Side-chain replacements in a minibinder against dihydrofolate reductase

The target was dihydrofolate reductase from Blochmannia.

Target sequence: MIISLIAALTTNHVIGKRNVIPWYFPIDIKWFKYHTLHKPVIMGRKTFESIGKKPLLNRLNIVLSRNAINNRNDVFFMIDNPDYALSLIKDIYEEVMIIGGSTIYNVFLPYAQRLYLTYINSIIDIDGDSWFPDYDIKEWKSVFNSFYKVNDDIFCYLNFKILERL

Starting binder sequence: QKLTLYEKLNQGVKDTKADQEYQEKVNKELQKLLNKAKKGDKKALKELKQKFKDFKKYLDKQEDGDDADFDPFELIKKYSQ

In silico complex, binder last:
């Protein structure tokens, strides 16, 4: 089973602030959906809360939380151990998508074989309190790299990358 | 006009209310089985793994939604040139 991280991040690795993304990029939503549909997705409790405490449709949703035992009324499947979560699905699914946040990315990055990264290059400085972990570029091979111009008026570009671990 | 992040992340997914309710029911059943399996219930562990297999079969039958014939790689290439 391939362990993959998927994230949208600024060039200084900001992935969020108080669970608010100030820009809506429809192409990045389509990218995210394309790469996550019909797959297991693993997220932390804060990411689960930021999406409205509901499972993403047509995906197997796994929430990592130390308080999983008390989650009686949730419509979400919750586990308190990352390795146990992987052990349950490794023989069934070919790829698992780690969708954040920062703590969850840090847990899985050492084991990841693939990164799906959307770099946001904007003149608007996005201040944040959550970051994608630093990765050593020498450990990764670029297998896809493309630029998408959002519009001329705000000088915003998205850079879609797929990296595979060497 | 005021889509939630959830609605944005599910935009164009072909789901009925019945499919949403089914997926929520499955998550609750998975949680019950997990709690038993962690206490050493081997029958619950087998049932949990079978539920994951059954849910994969369910997912494999779902349509890609409004974007079924849409390849984001082709769209990205078009605008990057």
């Amino acid at each position: 089973m391939i362990i993959s991280l998927i994230a949208a991040l600024t060039t200084n690795h900001v992935i969020g602030k108080r669970n608010v993304i100030p820009w809506y990029f429809p192409i990045d939503i389509k990218w995210f959906k394309y790469h996550t549909l019909h797959k297991p997705v693993i997220m932390g409790r804060k990411t689960f809360e930021s999406i409205g405490k509901k499972p993403l449709l047509n995906r197997l949703n796994i929430v990592l939380s130390r308080n999983a035992i008390n989650n009686r009324n949730d419509v979400f499947f919750m586990i308190d151990n990352p390795d146990y979560a992987l052990s349950l699905i490794k023989d069934i699914y070919e790829e698992v998508m780690i969708i954040g946040g920062s703590t969850i990315y840090n847990v899985f990055l050492p084991y990841a074989q693939r990164l799906y990264l959307t770099y946001i290059n904007s003149i608007i400085d996005i201040d944040g309190d959550s970051w994608f972990p630093d990765y050593d570029i020498k450990e990764w091979k670029s297998v896809f790299n493309s630029f998408y111009k959002v519009n001329d008026d705000i000088f915003c570009y998205l850079n879609f990358k797929i990296l595979e671990r060497l | 006009q005021k889509l939630t992040l959830y609605e944005k992340l599910n935009q164009g997914v072909k789901d009925t209310k019945a499919d949403q309710e089914y997926q929520e029911k499955v998550n609750k059943e998975l949680q019950k089985l997990l709690n038993k399996a962690k206490k050493g219930d081997k029958k619950a562990l087998k049932e949990l793994k079978q539920k994951f297999k059954d849910f994969k079969k369910y997912l494999d039958k779902q349509e890609d939604g409004d974007d079924a014939d849409f390849d984001p790689f082709e769209l990205i290439k078009k605008y990057s040139q």

All structures and changes in binding described here were computed, and none was measured in the lab.

The first mutant carried F52N, and the model suggested that it left affinity far lower than that of the starting design, which remained the baseline. In the binder's third helix, F52 had rested against the target's L60, F77, L88 and I89. With asparagine there, the binder could not be placed reliably. A small polar amide was probably a poor match for such a hydrophobic patch.

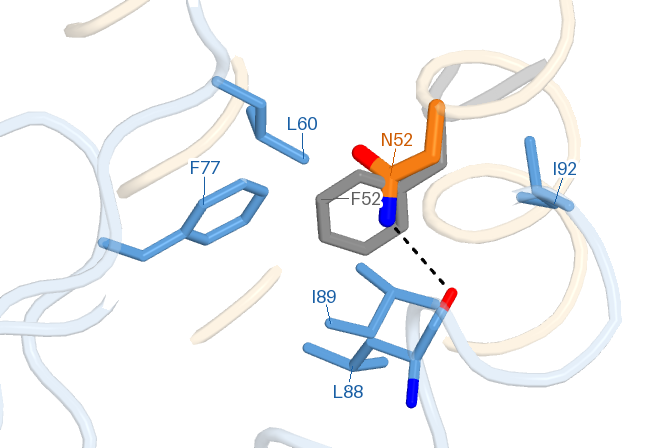
F52N is shown with the old side chain in gray, the new one in orange, and target residues L60, F77, L88, I89 and I92 in blue. In every panel, a dashed line is a polar contact in that particular model; a bond that most other predictions lack is treated as absent in the text.

On the next prediction, E24N made binding little different, and it was not kept. In the second helix, the binder's E24 had lain against target V75, whereas the shorter asparagine only grazed target D74. Binder Q23 also lost its hydrogen bonding to target N58, so these interactions appeared to be dispensable here.

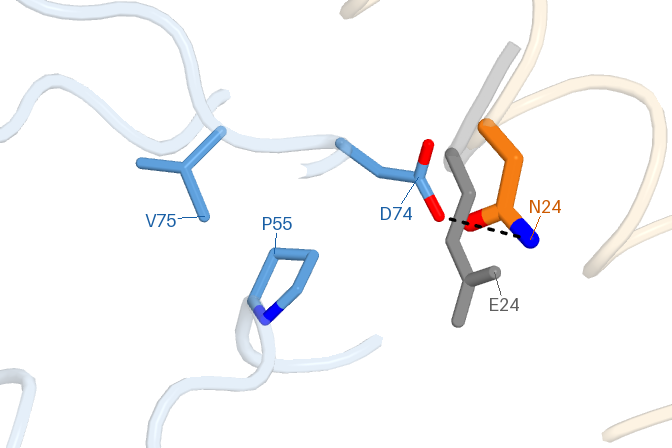
E24N is shown with target residues P55, D74 and V75.

With K56M, the complex was expected to form less readily, and the baseline stood. The binder's K56, in the third helix, had touched target I92 and Y93. Methionine kept only Y93, although the backbone of binder F52 gained a hydrogen bond to that tyrosine. Losing the I92 contact may have outweighed the gain.

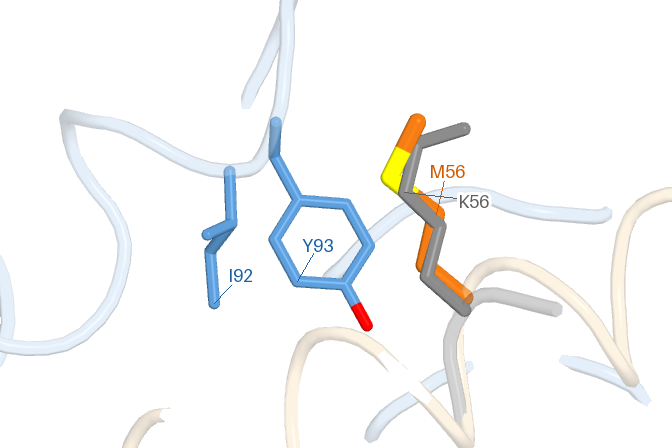
K56M is shown with target residues I92 and Y93.

Computed against the baseline, D15A was positive for binding and was carried forward. In the loop after the binder's first helix, aspartate had leaned on target L57, while alanine only brushed target L57 and N58. The backbone of neighboring binder K14 gained a hydrogen bond to target N58, and binder L9 lost contact with target I51. Since alanine itself touched so little, the benefit may have come from letting the loop settle once the charged group was gone.

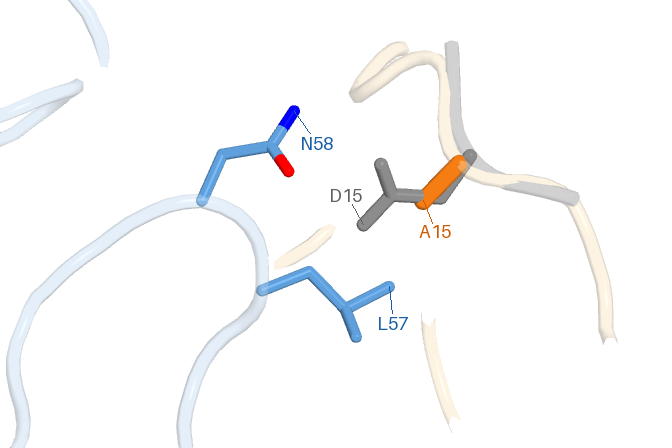
D15A is shown with target residues L57 and N58.

K56M was then tried on the new baseline, and the model suggested that it left affinity about where it was. This time methionine reached both I92 and Y93 of the target, and the binder backbone at positions 52 and 56 hydrogen-bonded to Y93. Binder Q11 lost its hydrogen bond to target Y24. Retaining I92 might explain why the replacement was now tolerated, but it was not adopted.

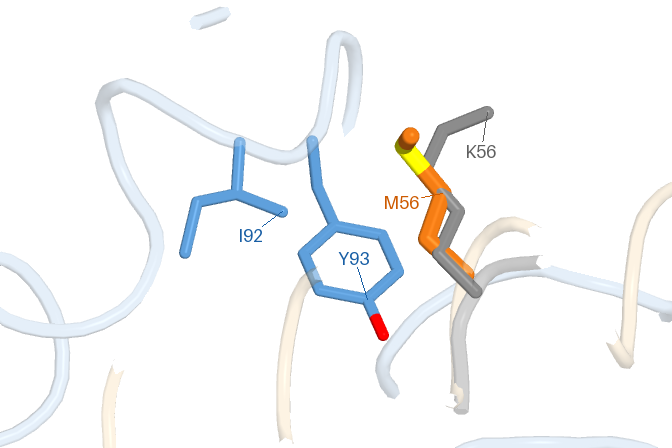
K56M is shown beside I92 and Y93 of the target.

The double replacement L5I/F55E was predicted to make binding much weaker and was dropped. In the binder's first helix, L5 had contacted target I21, S50 and I51, of which isoleucine kept only I51. In the third helix, F55 had covered target L60, whereas glutamate scarcely reached target L60 and Y93. Among other shifts, the backbone of binder L9 lost its hydrogen bond to target R59. A charge beside a hydrophobic surface was a plausible cause, but neither replacement was tested alone.

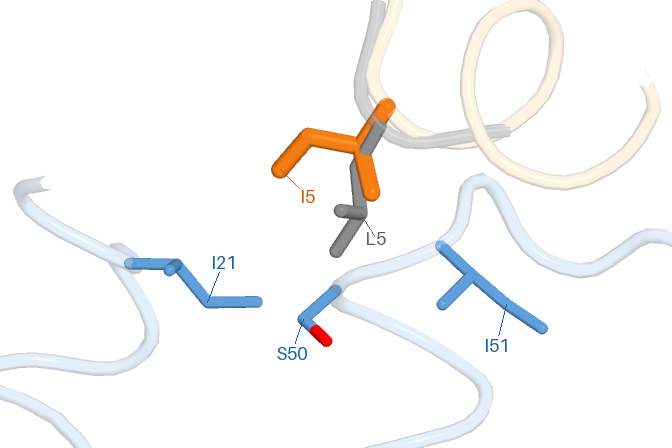
L5I is shown with target residues I21, S50 and I51.

When the binder underwent N27H, its complex was expected to form more readily, and this mutant became the baseline. Asparagine, in the second helix, had contacted only F76 of the target. Histidine kept that contact, extended to target P55, L60 and N61, and hydrogen-bonded to the N61 backbone. Its ring seemed to suit the site by offering both a flat face for packing and a nitrogen for the polar backbone.

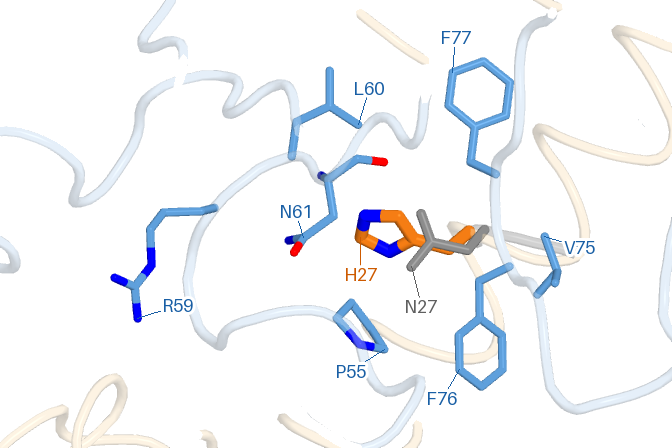
N27H is shown with target residues P55, R59, L60, N61, V75, F76 and F77.

The computed outcome of V13R was negative for binding, so valine stayed. From the loop after the first helix, binder V13 had nestled among target K33, L37, L57 and N58. Arginine made only glancing contact with N58, and the hydrogen bond from the binder's K14 backbone to that residue disappeared. The long side chain probably fitted poorly, and its positive charge may have been unwelcome near target K33.

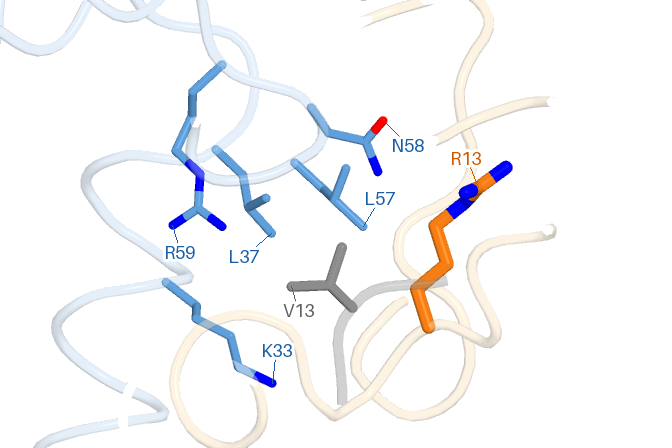
V13R is shown with target residues K33, L37, L57, N58 and R59.

According to the model, I76L left affinity essentially unchanged, and it was set aside. In the baseline structure, I76 of the binder's fourth helix had only skimmed target F144. Leucine lay against target W31, F144, Y148 and F160, with a backbone hydrogen bond to target S146. The contacts did not explain why this fuller packing brought no benefit.

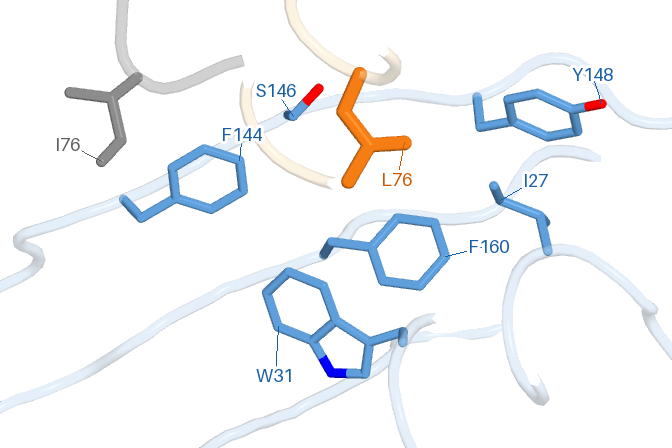
I76L is shown with the old binder laid onto the new pose, among target residues I27, W31, F144, S146, Y148 and F160.

H27T, on the prediction, made binding weaker, and histidine was retained. Threonine touched target V75, F76 and F77 but gave up target P55, L60 and N61, including the backbone hydrogen bond. New contacts from binder K28 to target D74 and V75 apparently did not compensate. Like asparagine before it, threonine seemed too small to span the site.

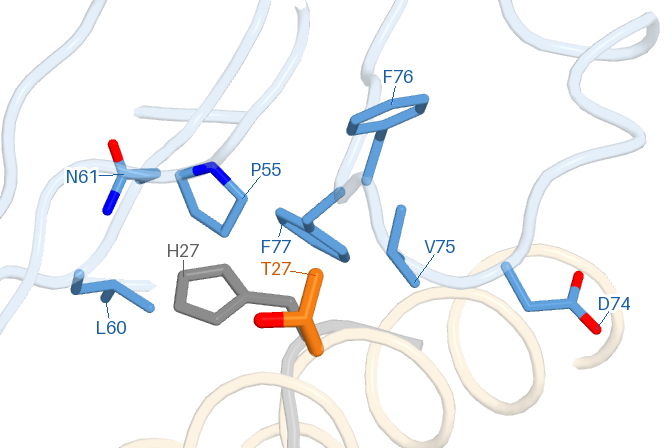
H27T is shown with target residues P55, L60, N61, D74, V75, F76 and F77.

With F52Y/L59S, the complex was expected to form far less readily, and the baseline held. Binder F52 had contacted target L60, F77, L88, I89 and I92, while binder L59 had lain along target H38, N58 and R59. The mutant had no dependable bound structure. Burying a tyrosine hydroxyl could have been costly, as could shrinking leucine to serine, and the two effects could not be separated.

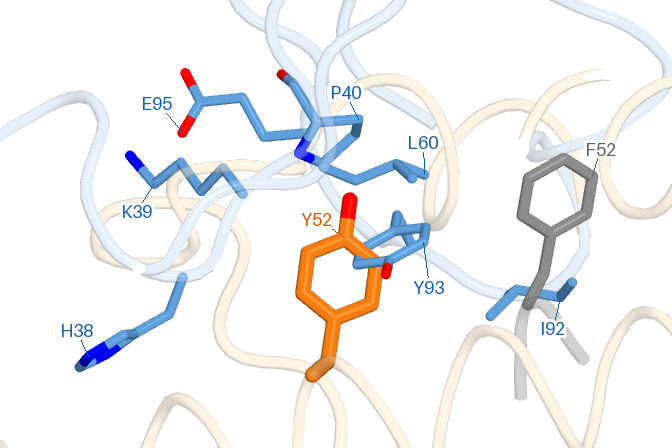
F52Y is shown with the mutant laid onto the earlier design's pose, near target residues H38, K39, P40, L60, I92, Y93 and E95.

Computed against the baseline, F52I/F70L came out positive for binding, and both replacements were carried forward. Isoleucine at binder position 52 kept only F77 and I92 of the target patch. Nearby, binder K49 gained contact with target L88, and binder L59 lost target H38. In the loop before the fourth helix, F70 had rested on target K30, whereas L70 made a backbone hydrogen bond to target Y34. A better seating of that loop or of the third helix may have helped, but neither replacement could be credited alone.

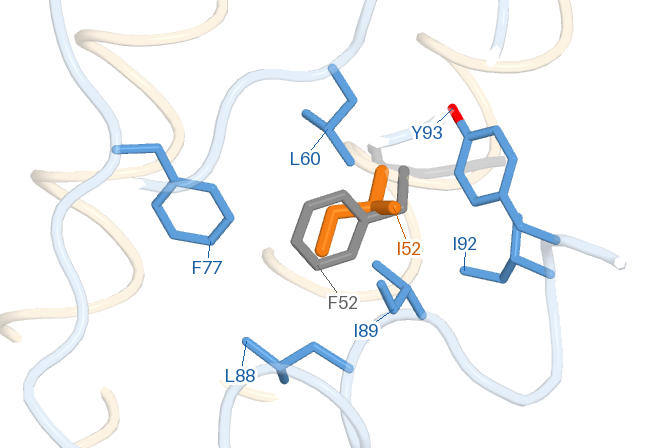
F52I is shown with target residues L60, F77, L88, I89, I92 and Y93.

The model suggested that I52L/D66T left affinity about where it was, and the pair was not kept. Leucine touched target L60, F77 and L88, where isoleucine had touched F77 and I92. In the binder's loop, D66 had made a backbone hydrogen bond to target K33. Threonine had no lasting contact, but binder D69 formed a salt bridge with the same lysine. Each site may simply have traded one interaction for a comparable one.

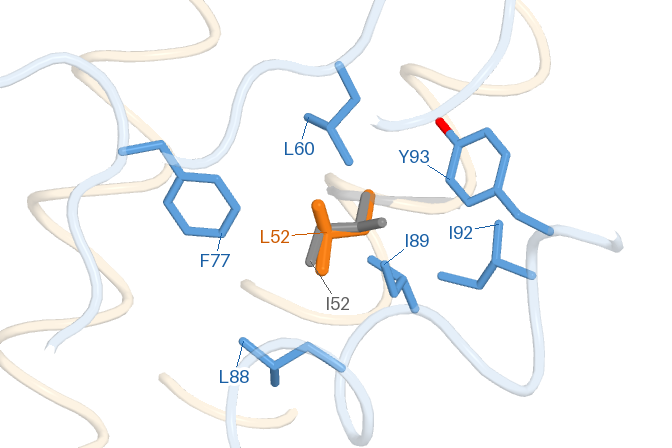
I52L is shown with target residues L60, F77, L88, I89, I92 and Y93.

F73E was predicted to make binding no different to speak of, and the baseline was unchanged. In the fourth helix, binder F73 had sat against target F144. Glutamate hardly met target F144 and S146, and binder P72 lost contact with target W31. That so drastic a change in chemistry was tolerated implied that this ring contributed little.

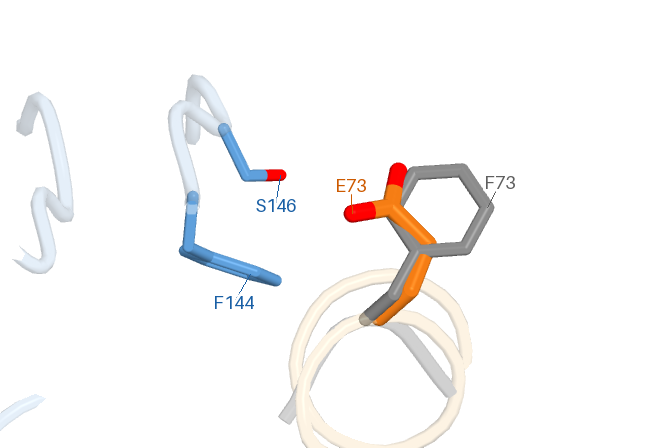
F73E is shown with target residues F144 and S146.

After E24M/P72F, the complex was expected to form about as readily as before, so neither replacement was adopted. Methionine kept the glutamate's contact with target P55 and added target K54. In the fourth helix, binder P72 had touched target W31, Y34 and F144, while phenylalanine touched target I27, W31, F144 and F160. The extra hydrophobic contact brought no evident net gain, though opposing effects could have cancelled.

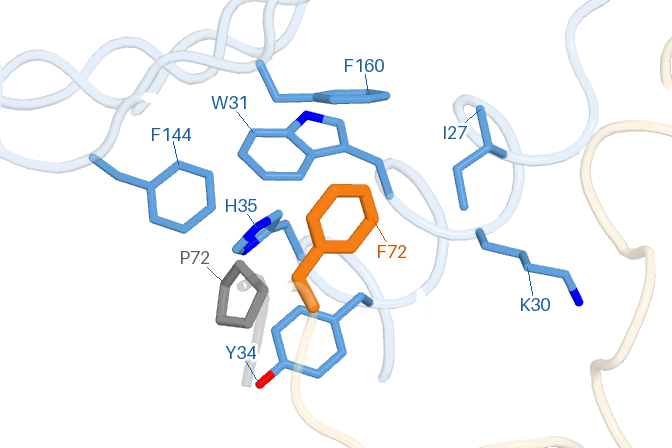
P72F is shown with target residues I27, K30, W31, Y34, H35, F144 and F160.

The computed outcome of D71H was flat for binding, and aspartate stayed. Both residues at this binder loop position only grazed target Y34. Small shifts elsewhere, such as binder L75 taking over from P72 against target W31, seemed to balance out.

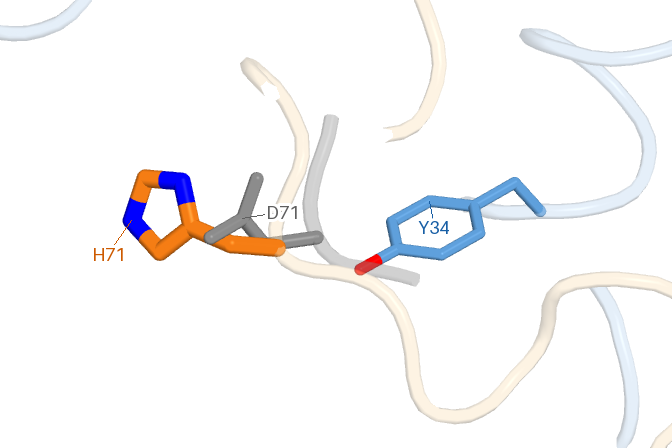
D71H is shown with target residue Y34.

I76L was tried again on the current baseline, and the model suggested that affinity remained much the same. Here the binder's isoleucine already contacted target W31, F144, Y148 and F160, and leucine exchanged Y148 for target I27. This largely aromatic surface appeared to accept either isomer, and isoleucine was retained.

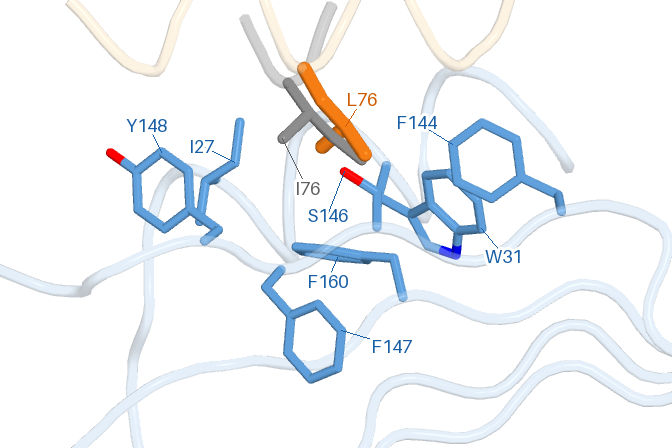
I76L is shown with target residues I27, W31, F144, S146, F147, Y148 and F160.

The best design overall carried D15A/N27H/F52I/F70L. It was predicted to bind far better than the starting design, and its interface was modelled with confidence.

Final binder sequence: QKLTLYEKLNQGVKATKADQEYQEKVHKELQKLLNKAKKGDKKALKELKQKIKDFKKYLDKQEDGDDADLDPFELIKKYSQ

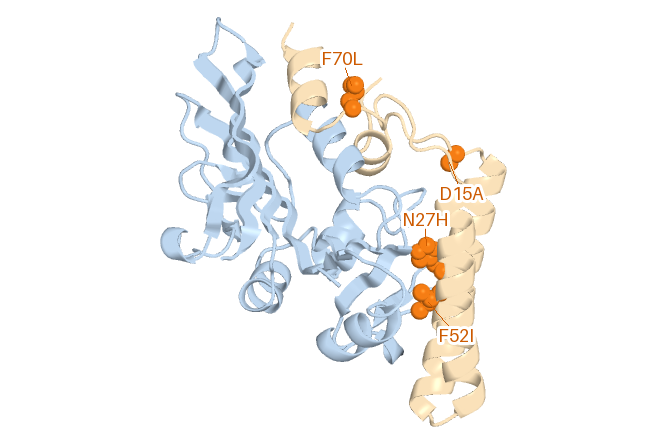
The whole final complex is shown with the target in pale blue, the binder in pale orange, and the side chains that differ from the start as orange spheres.

Taken together, the predictions favored a hydrophobic side chain at binder position 52, facing the target patch around F77. Phenylalanine, isoleucine and leucine were all accommodated, and the best design paired isoleucine with leucine at position 70. At binder position 27 they favored histidine, which reached target P55, L60 and F76 and hydrogen-bonded to the N61 backbone, over the smaller asparagine or threonine. In the binder loop beside target L57 and N58, they favored compact nonpolar residues, valine at 13 and alanine at 15. Lysine at binder position 56 was as good as methionine or better.

The predictions argued against asparagine at binder position 52 and arginine at 13. They also supported keeping the binder's hydrophobic L5, F55 and L59 and avoiding tyrosine at 52, although that evidence came only from paired replacements. The replacements tried at binder positions 24, 66, 71, 72, 73 and 76, some of them in pairs, made little difference to predicted binding, even where they added contact with the target's aromatic surface around W31 and F144.